Side-chain changes in a minibinder against cytochrome c

Target, cytochrome c from Gimesia chilikensis (possibly one domain of the protein): MPVEPDMHEFMEYVFQPTYKRLKHSIATEPENRKAWKSIKSDALILAEGGNLLLLHEPKDNGTSWNTHSVNVRKEGGLLYKAAKARDFKVARKHYEAMLKNCNACHQDFADGEHQLAP

Starting binder, 68 residues: MSELERLESAFEKLAEAVKAGDKEKKIKFLKKFFKRAKKVLDEADDEHPENEPKVPELIEKVGEVLFN

The predicted pose of the binder on its target:
Amino acid sequence: MPVEPDMHEFMEYVFQPTYKRLKHSIATEPENRKAWKSIKSDALILAEGGNLLLLHEPKDNGTSWNTHSVNVRKEGGLLYKAAKARDFKVARKHYEAMLKNCNACHQDFADGEHQLAP
Amino acid sequence: MSELERLESAFEKLAEAVKAGDKEKKIKFLKKFFKRAKKVLDEADDEHPENEPKVPELIEKVGEVLFN
Repeated sequence: MPVEPDMHEFMEYVFQPTYKRLKHSIATEPENRKAWKSIKSDALILAEGGNLLLLHEPKDNGTSWNTHSVNVRKEGGLLYKAAKARDFKVARKHYEAMLKNCNACHQDFADGEHQLAP
Repeated sequence: MSELERLESAFEKLAEAVKAGDKEKKIKFLKKFFKRAKKVLDEADDEHPENEPKVPELIEKVGEVLFN
């Protein structure tokens, strides 16, 4: 497996539970302020995770790693902004785009395992 | 004890667990750190907006601890 054990633990114990919570929160248009705050904070955590991944690029295929990590950070940040604005259509757009970059990275570095459904 | 202080404490315990090679405590405090990070972010909107930028700074330190 090309992903380091510490990176795998980060994915399992940080990214996966945050994604699972976010998927639940963004499945339908949030009805209240608390739900929007939860989407916003989860988006920030995922975006900063993308930034952290960028700083710890693998020795092989660093261009793909950096491209998708930058895009996770970018789309996570745009999701964060959309959640602050309570704009569900835009939030949903950037949530889905962020997941596409997660999945592309998993294709390149985890043999296509751990594909995330929106 | 404030939520920011709880977050900082979780980071310190994570760093101690990594230094000690204690895999079970590493996982425990990694999970606790991000639970606290979310709480700090959730409260920042209403009570402590100055804490919002501190969370990304601490996440960066978590990365340095885990991957160095």

The site is mostly helical. At one end, the target presents acidic D6 and E9 beside nonpolar M7, F10, Y13 and V14. The middle combines L44 and I45 with polar R21, S38, S41 and D42, and basic R33, K37 and K40 lie at the other end. The binder lays helix 2 along this surface, while helix 3 reaches target Y80, E48, H56 and the area around F10.

All structures and effects on binding described here come from computer prediction, not from measurement. Each candidate is made from and compared with the parent, the best design up to that point.

1. K23M replaces a lysine in binder helix 2 that only grazes target E9. The change is computed to be neutral, and the starting design remains the parent. M23 grazes E9 in the same way. Elsewhere, binder D45 comes to rest against target K37, and binder L66 loses its packing on target F10. Removing the charge at position 23 costs nothing evident, which suggests that the interface depends little on it.

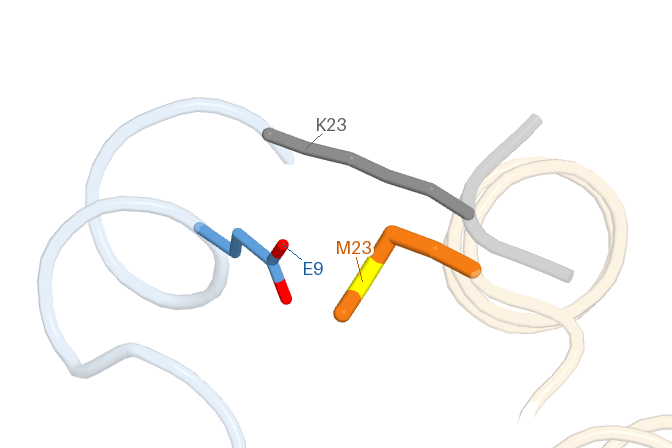
Binder change K23M near target E9, with the old side chain in gray, the new one in orange and target residues in blue. The close-ups each come from a single predicted structure, whose polar contacts are dashed; the discussion ignores those that don't recur across predictions.

2. E60K reverses the charge of a helix 3 residue that has no consistent contact with the target. This is computed to be favorable, so the candidate becomes the parent. K60 merely brushes target L52, too little to explain the gain. One possibility is a longer-range effect, since the change removes a negative charge from a helix that lies against target E48.

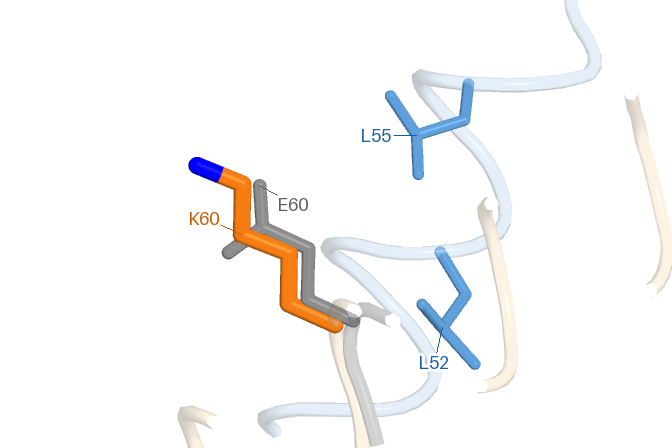
Binder change E60K with target L52 and L55.

3. L41V shortens a nonpolar side chain in helix 2. In the parent, L41 packs against target S41, L44 and I45 and has a backbone hydrogen bond with target K40. The computed effect is favorable, and V41 is carried forward. Valine keeps the packing on S41 and L44 but gives up I45 and the bond with K40. Around it, binder K38 gains a hydrogen bond to target S41, binder D45 packs on target K37, and binder E52 forms a salt bridge with target K40. A backbone hydrogen bond between binder D42 and target S41 is lost, as is the packing of binder P56 on target L44. The smaller side chain may let its polar neighbors settle into better positions.

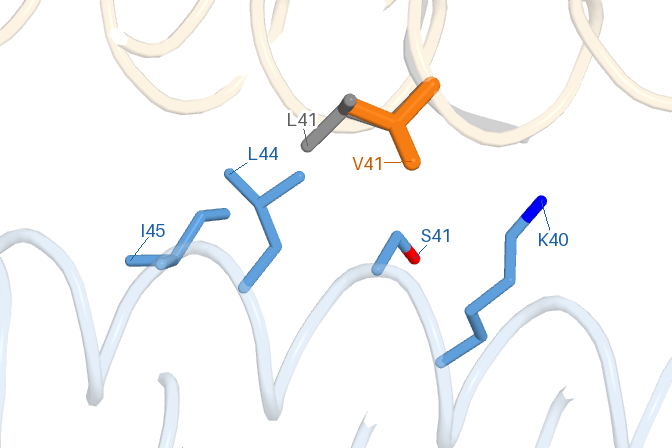
Binder change L41V with target K40, S41, L44 and I45.

4. P56Y puts a large aromatic residue in helix 3, in place of a proline that rests on target E48. The substitution is computed to be strongly unfavorable and is dropped. Y56 packs on both L44 and E48 of the target, so the contacts alone do not account for the loss. The ring may be too bulky for the space between the proteins, or proline may help set the local shape of the helix.

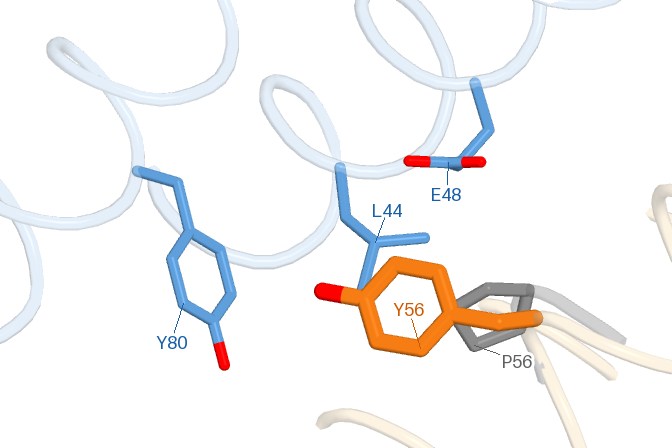
Binder change P56Y with target L44, E48 and Y80.

5. L30W enlarges a helix 2 residue that packs on target F10 and V14. Tryptophan is computed to be unfavorable, and the parent keeps L30. W30 retains both contacts and extends to target E9, while binder K38 gains packing on target I45. As in the previous candidate, touching more of the target does not help. The indole ring probably fits this nonpolar patch less well than leucine does.

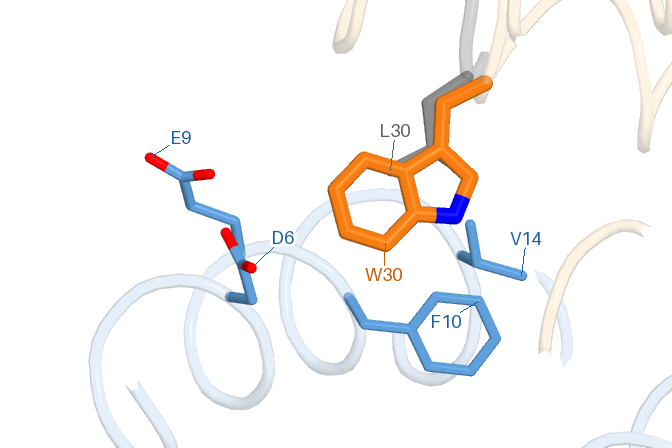
Binder change L30W with target D6, E9, F10 and V14.

6. K23R exchanges one basic residue for another at a position that, in the current parent, forms a salt bridge with target E9. Predicted binding is essentially unchanged, and the parent stays. R23 makes the same salt bridge, so the two side chains appear interchangeable here.

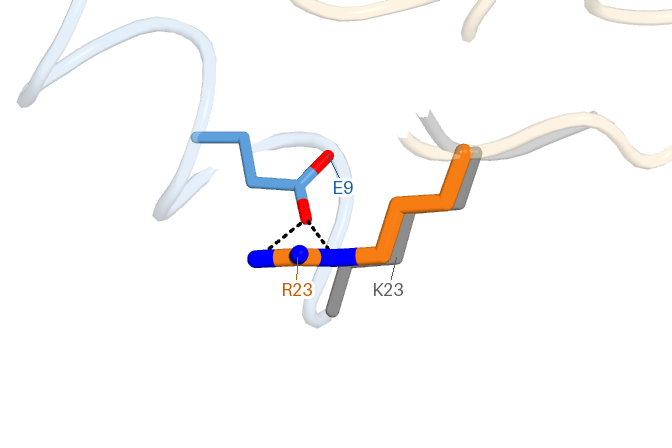
Binder change K23R with target E9.

7. K23R, V41T and E52M are made together. In the parent, K23 pairs with target E9, and V41 packs on target S41 and L44. E52, in helix 3, forms a salt bridge with target K40 and both hydrogen bonds to and packs on target Y80. The combination is computed to be highly unfavorable and is discarded. R23 keeps its salt bridge, and T41 keeps valine's packing while adding a backbone hydrogen bond with K40. M52 lies against L44 and Y80 but can make neither of glutamate's polar interactions. Binder V55 gains packing on L44, and binder D45 loses it on target K37. Since K23R alone is neutral, the cause probably lies in the lost polar contacts at 52, the hydroxyl placed near L44 at 41, or both.

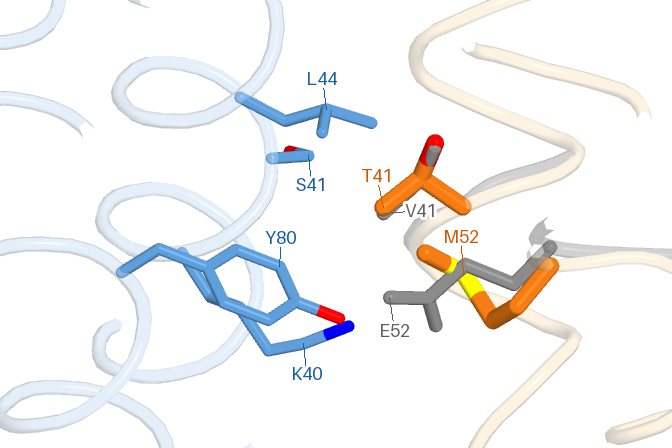
Binder changes V41T and E52M with target K40, S41, L44 and Y80.

8. K38N shortens and neutralizes a lysine in the middle of helix 2. K38 hydrogen bonds to target S38, including its backbone, and to target S41, and it forms a salt bridge with target D42. It also packs against target R21 despite their like charges. The computed result is strongly unfavorable, so K38 stays. N38 makes only glancing contact with target R21, S41, D42 and I45. Binder D42 loses its hydrogen bonds with target K37 and S41. A new backbone hydrogen bond between binder V41 and target K40, and new packing of binder D42 and D45 on target K37 and K40, do not compensate. Asparagine seems to lack the reach and charge that this polar cluster calls for.

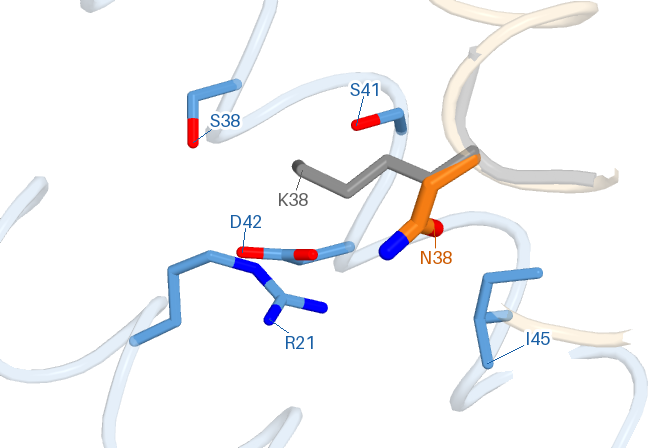
Binder change K38N with target R21, S38, S41, D42 and I45.

9. E64F places an aromatic ring at a helix 3 position with no regular target contact. It is computed to make little difference and is not kept. F64 does pack on target L55, but this contact is at the margin of the site and apparently adds little.

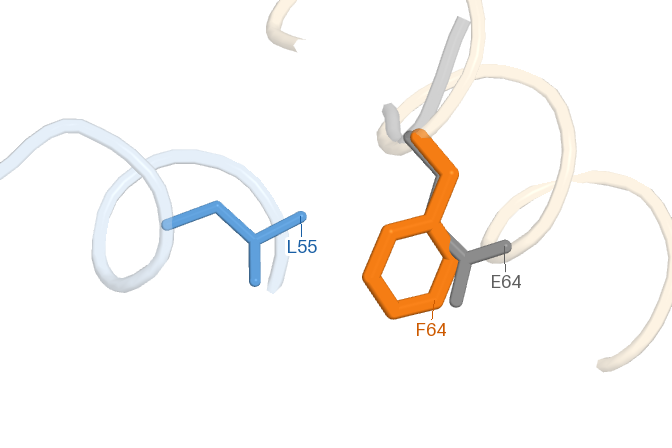
Binder change E64F with target L55.

10. D45E, E64K and L66Y are combined. In the parent, D45 of helix 2 packs on target K37 and forms a salt bridge with target K40. In helix 3, E64 has no lasting contact and L66 lightly touches target D6 and F10. Together the changes are computed to be favorable, and all three enter the parent. E45 keeps the earlier interactions and adds packing on K40 and a backbone hydrogen bond with target R33. Y66 packs on D6 and F10 and hydrogen bonds to target E9, while K64 stays clear of the target. Binder D42 loses its backbone hydrogen bond with K37. The longer acid plausibly suits the basic end of the site, and tyrosine's ring and hydroxyl suit the mixed aromatic and acidic end, but no single change can be credited.

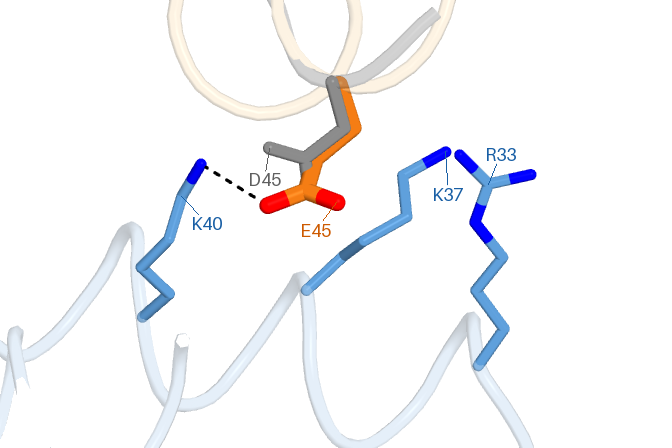
Binder change D45E with target R33, K37 and K40.

11. K38R keeps the positive charge at the position that bonds to target S38, S41 and D42 and lies against target R21. Arginine is computed to be unfavorable, and the parent is retained. R38 packs on target R21 and I45, with its charge still close to R21, but the hydrogen bonds and salt bridge are gone. Taken with K38N, this suggests that charge alone is insufficient and that lysine's compact amino group fits where the broad guanidinium does not.

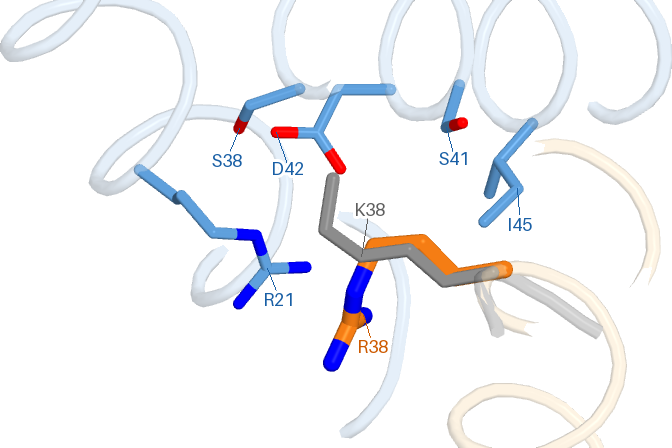
Binder change K38R with target R21, S38, S41, D42 and I45.

12. K23R is applied to the updated parent, in which K23 only skims target E9. The computed effect is again negligible, and K23 stays. R23 forms a salt bridge with E9, but an exposed ion pair at the rim may gain little over contact with water.

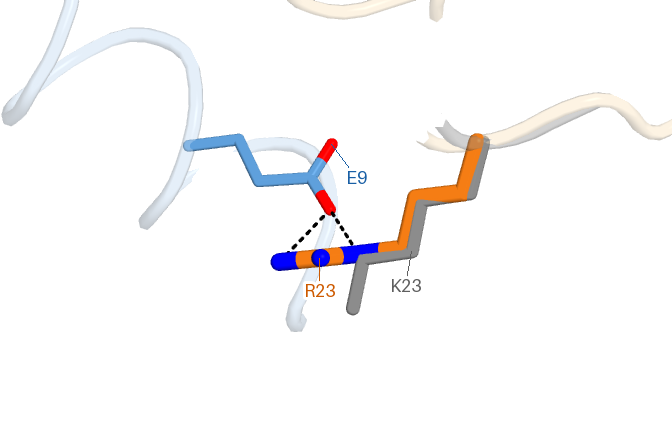
Binder change K23R with target E9.

13. E24K reverses a charge in helix 2 at a residue with no persistent target contact. The candidate is computed to be level with the parent and is set aside. K24 does not engage the target either. Adding positive charge is therefore not a general route to better predicted binding.

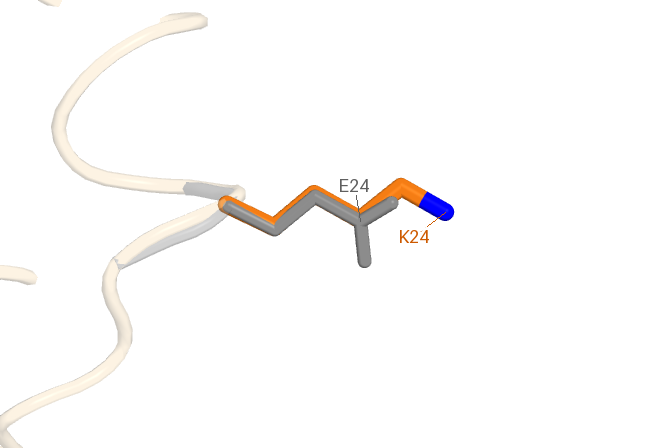
Binder change E24K, with no target residue near enough to be drawn.

14. K38R, E45L and E52Q alter three charged interface residues. In the parent, K38 bonds to target S38, S41 and D42, E45 contacts target R33, K37 and K40, and E52 engages target K40 and Y80. This set is computed to be severely unfavorable and is rejected. The binder cannot be placed reliably on the target, so no new contacts can be assigned. K38R is already unfavorable alone, and neutralizing both acids that pair with K40 probably deepens the loss.

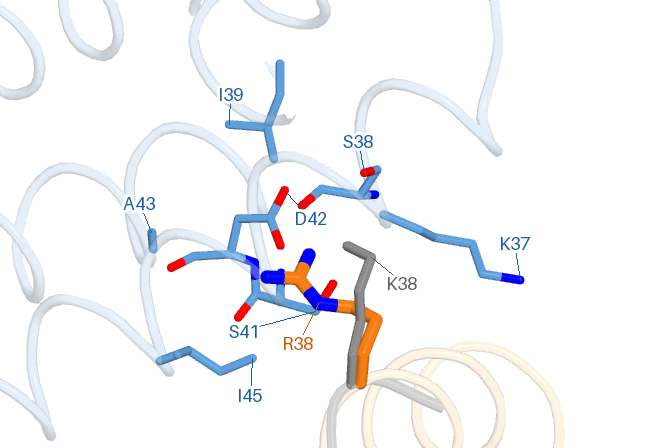
Binder change K38R, with the candidate laid onto the parent's pose, beside target K37, S38, S41, D42 and I45.

15. K26R, E45I and E52D are introduced together. K26, in helix 2, forms salt bridges with target D6 and E9, while E45 and E52 both pair with target K40 and E52 also bonds to target Y80. The computed outcome is strongly unfavorable, and the parent stands. The prediction gives no dependable binding arrangement from which to read contacts. Isoleucine cannot form a salt bridge, and aspartate may be too short to reach both K40 and Y80. Weakened pairing with K40 is thus a plausible cause, although a contribution from K26R cannot be excluded.

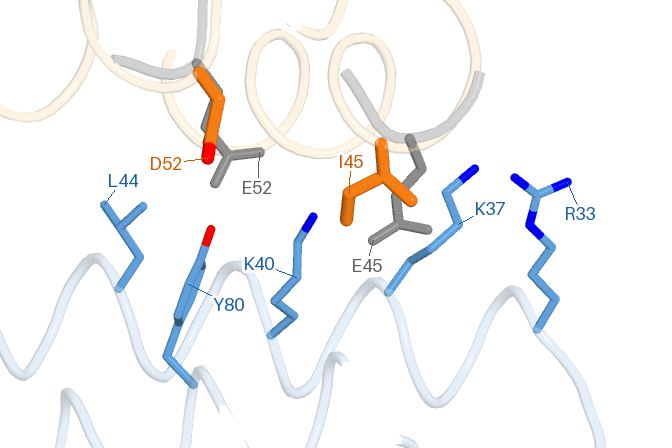
Binder changes E45I and E52D, with the candidate laid onto the parent's pose, beside target R33, K37, K40, L44 and Y80.

16. K23R, E24K and L30I all fall in helix 2. In the parent, K23 grazes target E9, E24 is away from the target, and L30 packs on target F10 and V14. The trio is computed to be neutral overall and is not adopted. R23 pairs with E9, K24 remains out of contact, and I30 keeps F10 but loses V14. Binder E45 also gains a salt bridge with target R33. Because the first two changes are neutral individually, position 30 appears to tolerate an aliphatic residue of leucine's size.

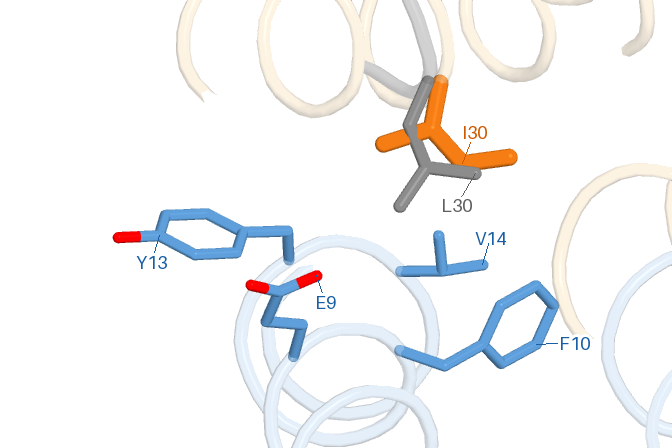
Binder change L30I with target E9, F10, Y13 and V14.

The best design overall is candidate 10, which carries L41V, D45E, E60K, E64K and L66Y. Its computed binding is much more favorable than that of the starting design, and its interface is predicted with confidence.

Final binder: MSELERLESAFEKLAEAVKAGDKEKKIKFLKKFFKRAKKVVDEAEDEHPENEPKVPELIKKVGKVYFN

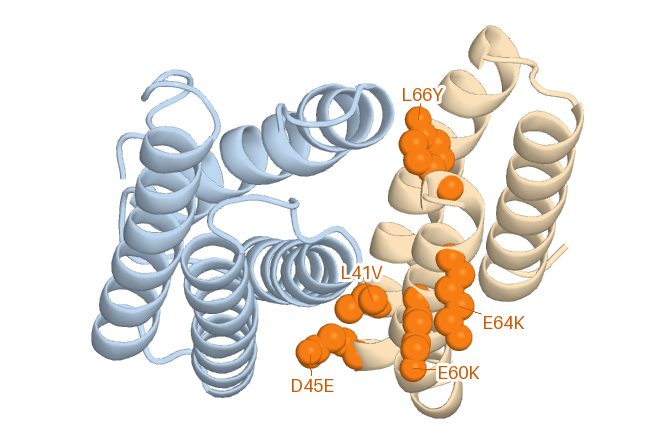
The final complex, with the target in pale blue, the binder in pale orange and the side chains that differ from the start as orange spheres.

At the center of this site, the predictions favor lysine at binder position 38, bonded to target S38, S41 and D42, and valine over leucine at 41, against target S41 and L44. Toward target R33, K37 and K40 they favor acidic side chains. The best design has glutamates at 45 and 52, the latter also bonded to target Y80, with D46 alongside. Every candidate that replaces E52 is predicted to fare much worse, though each also carries other changes.

On the nonpolar patch formed by target F10 and V14, the predictions favor leucine at 30 and tolerate isoleucine. Binder I27, K31, F34, I59 and F67 supply further packing but were not varied, and K26, which pairs with target D6 and E9, was not varied alone. Lysine is favored at 60, and tyrosine at 66 belongs to a favorable combination, whereas positions 23 and 24 are indifferent to the changes tried. The predictions argue against large aromatic rings at 30 or 56, asparagine or arginine at 38, and combinations that remove or shorten the acids facing target K40.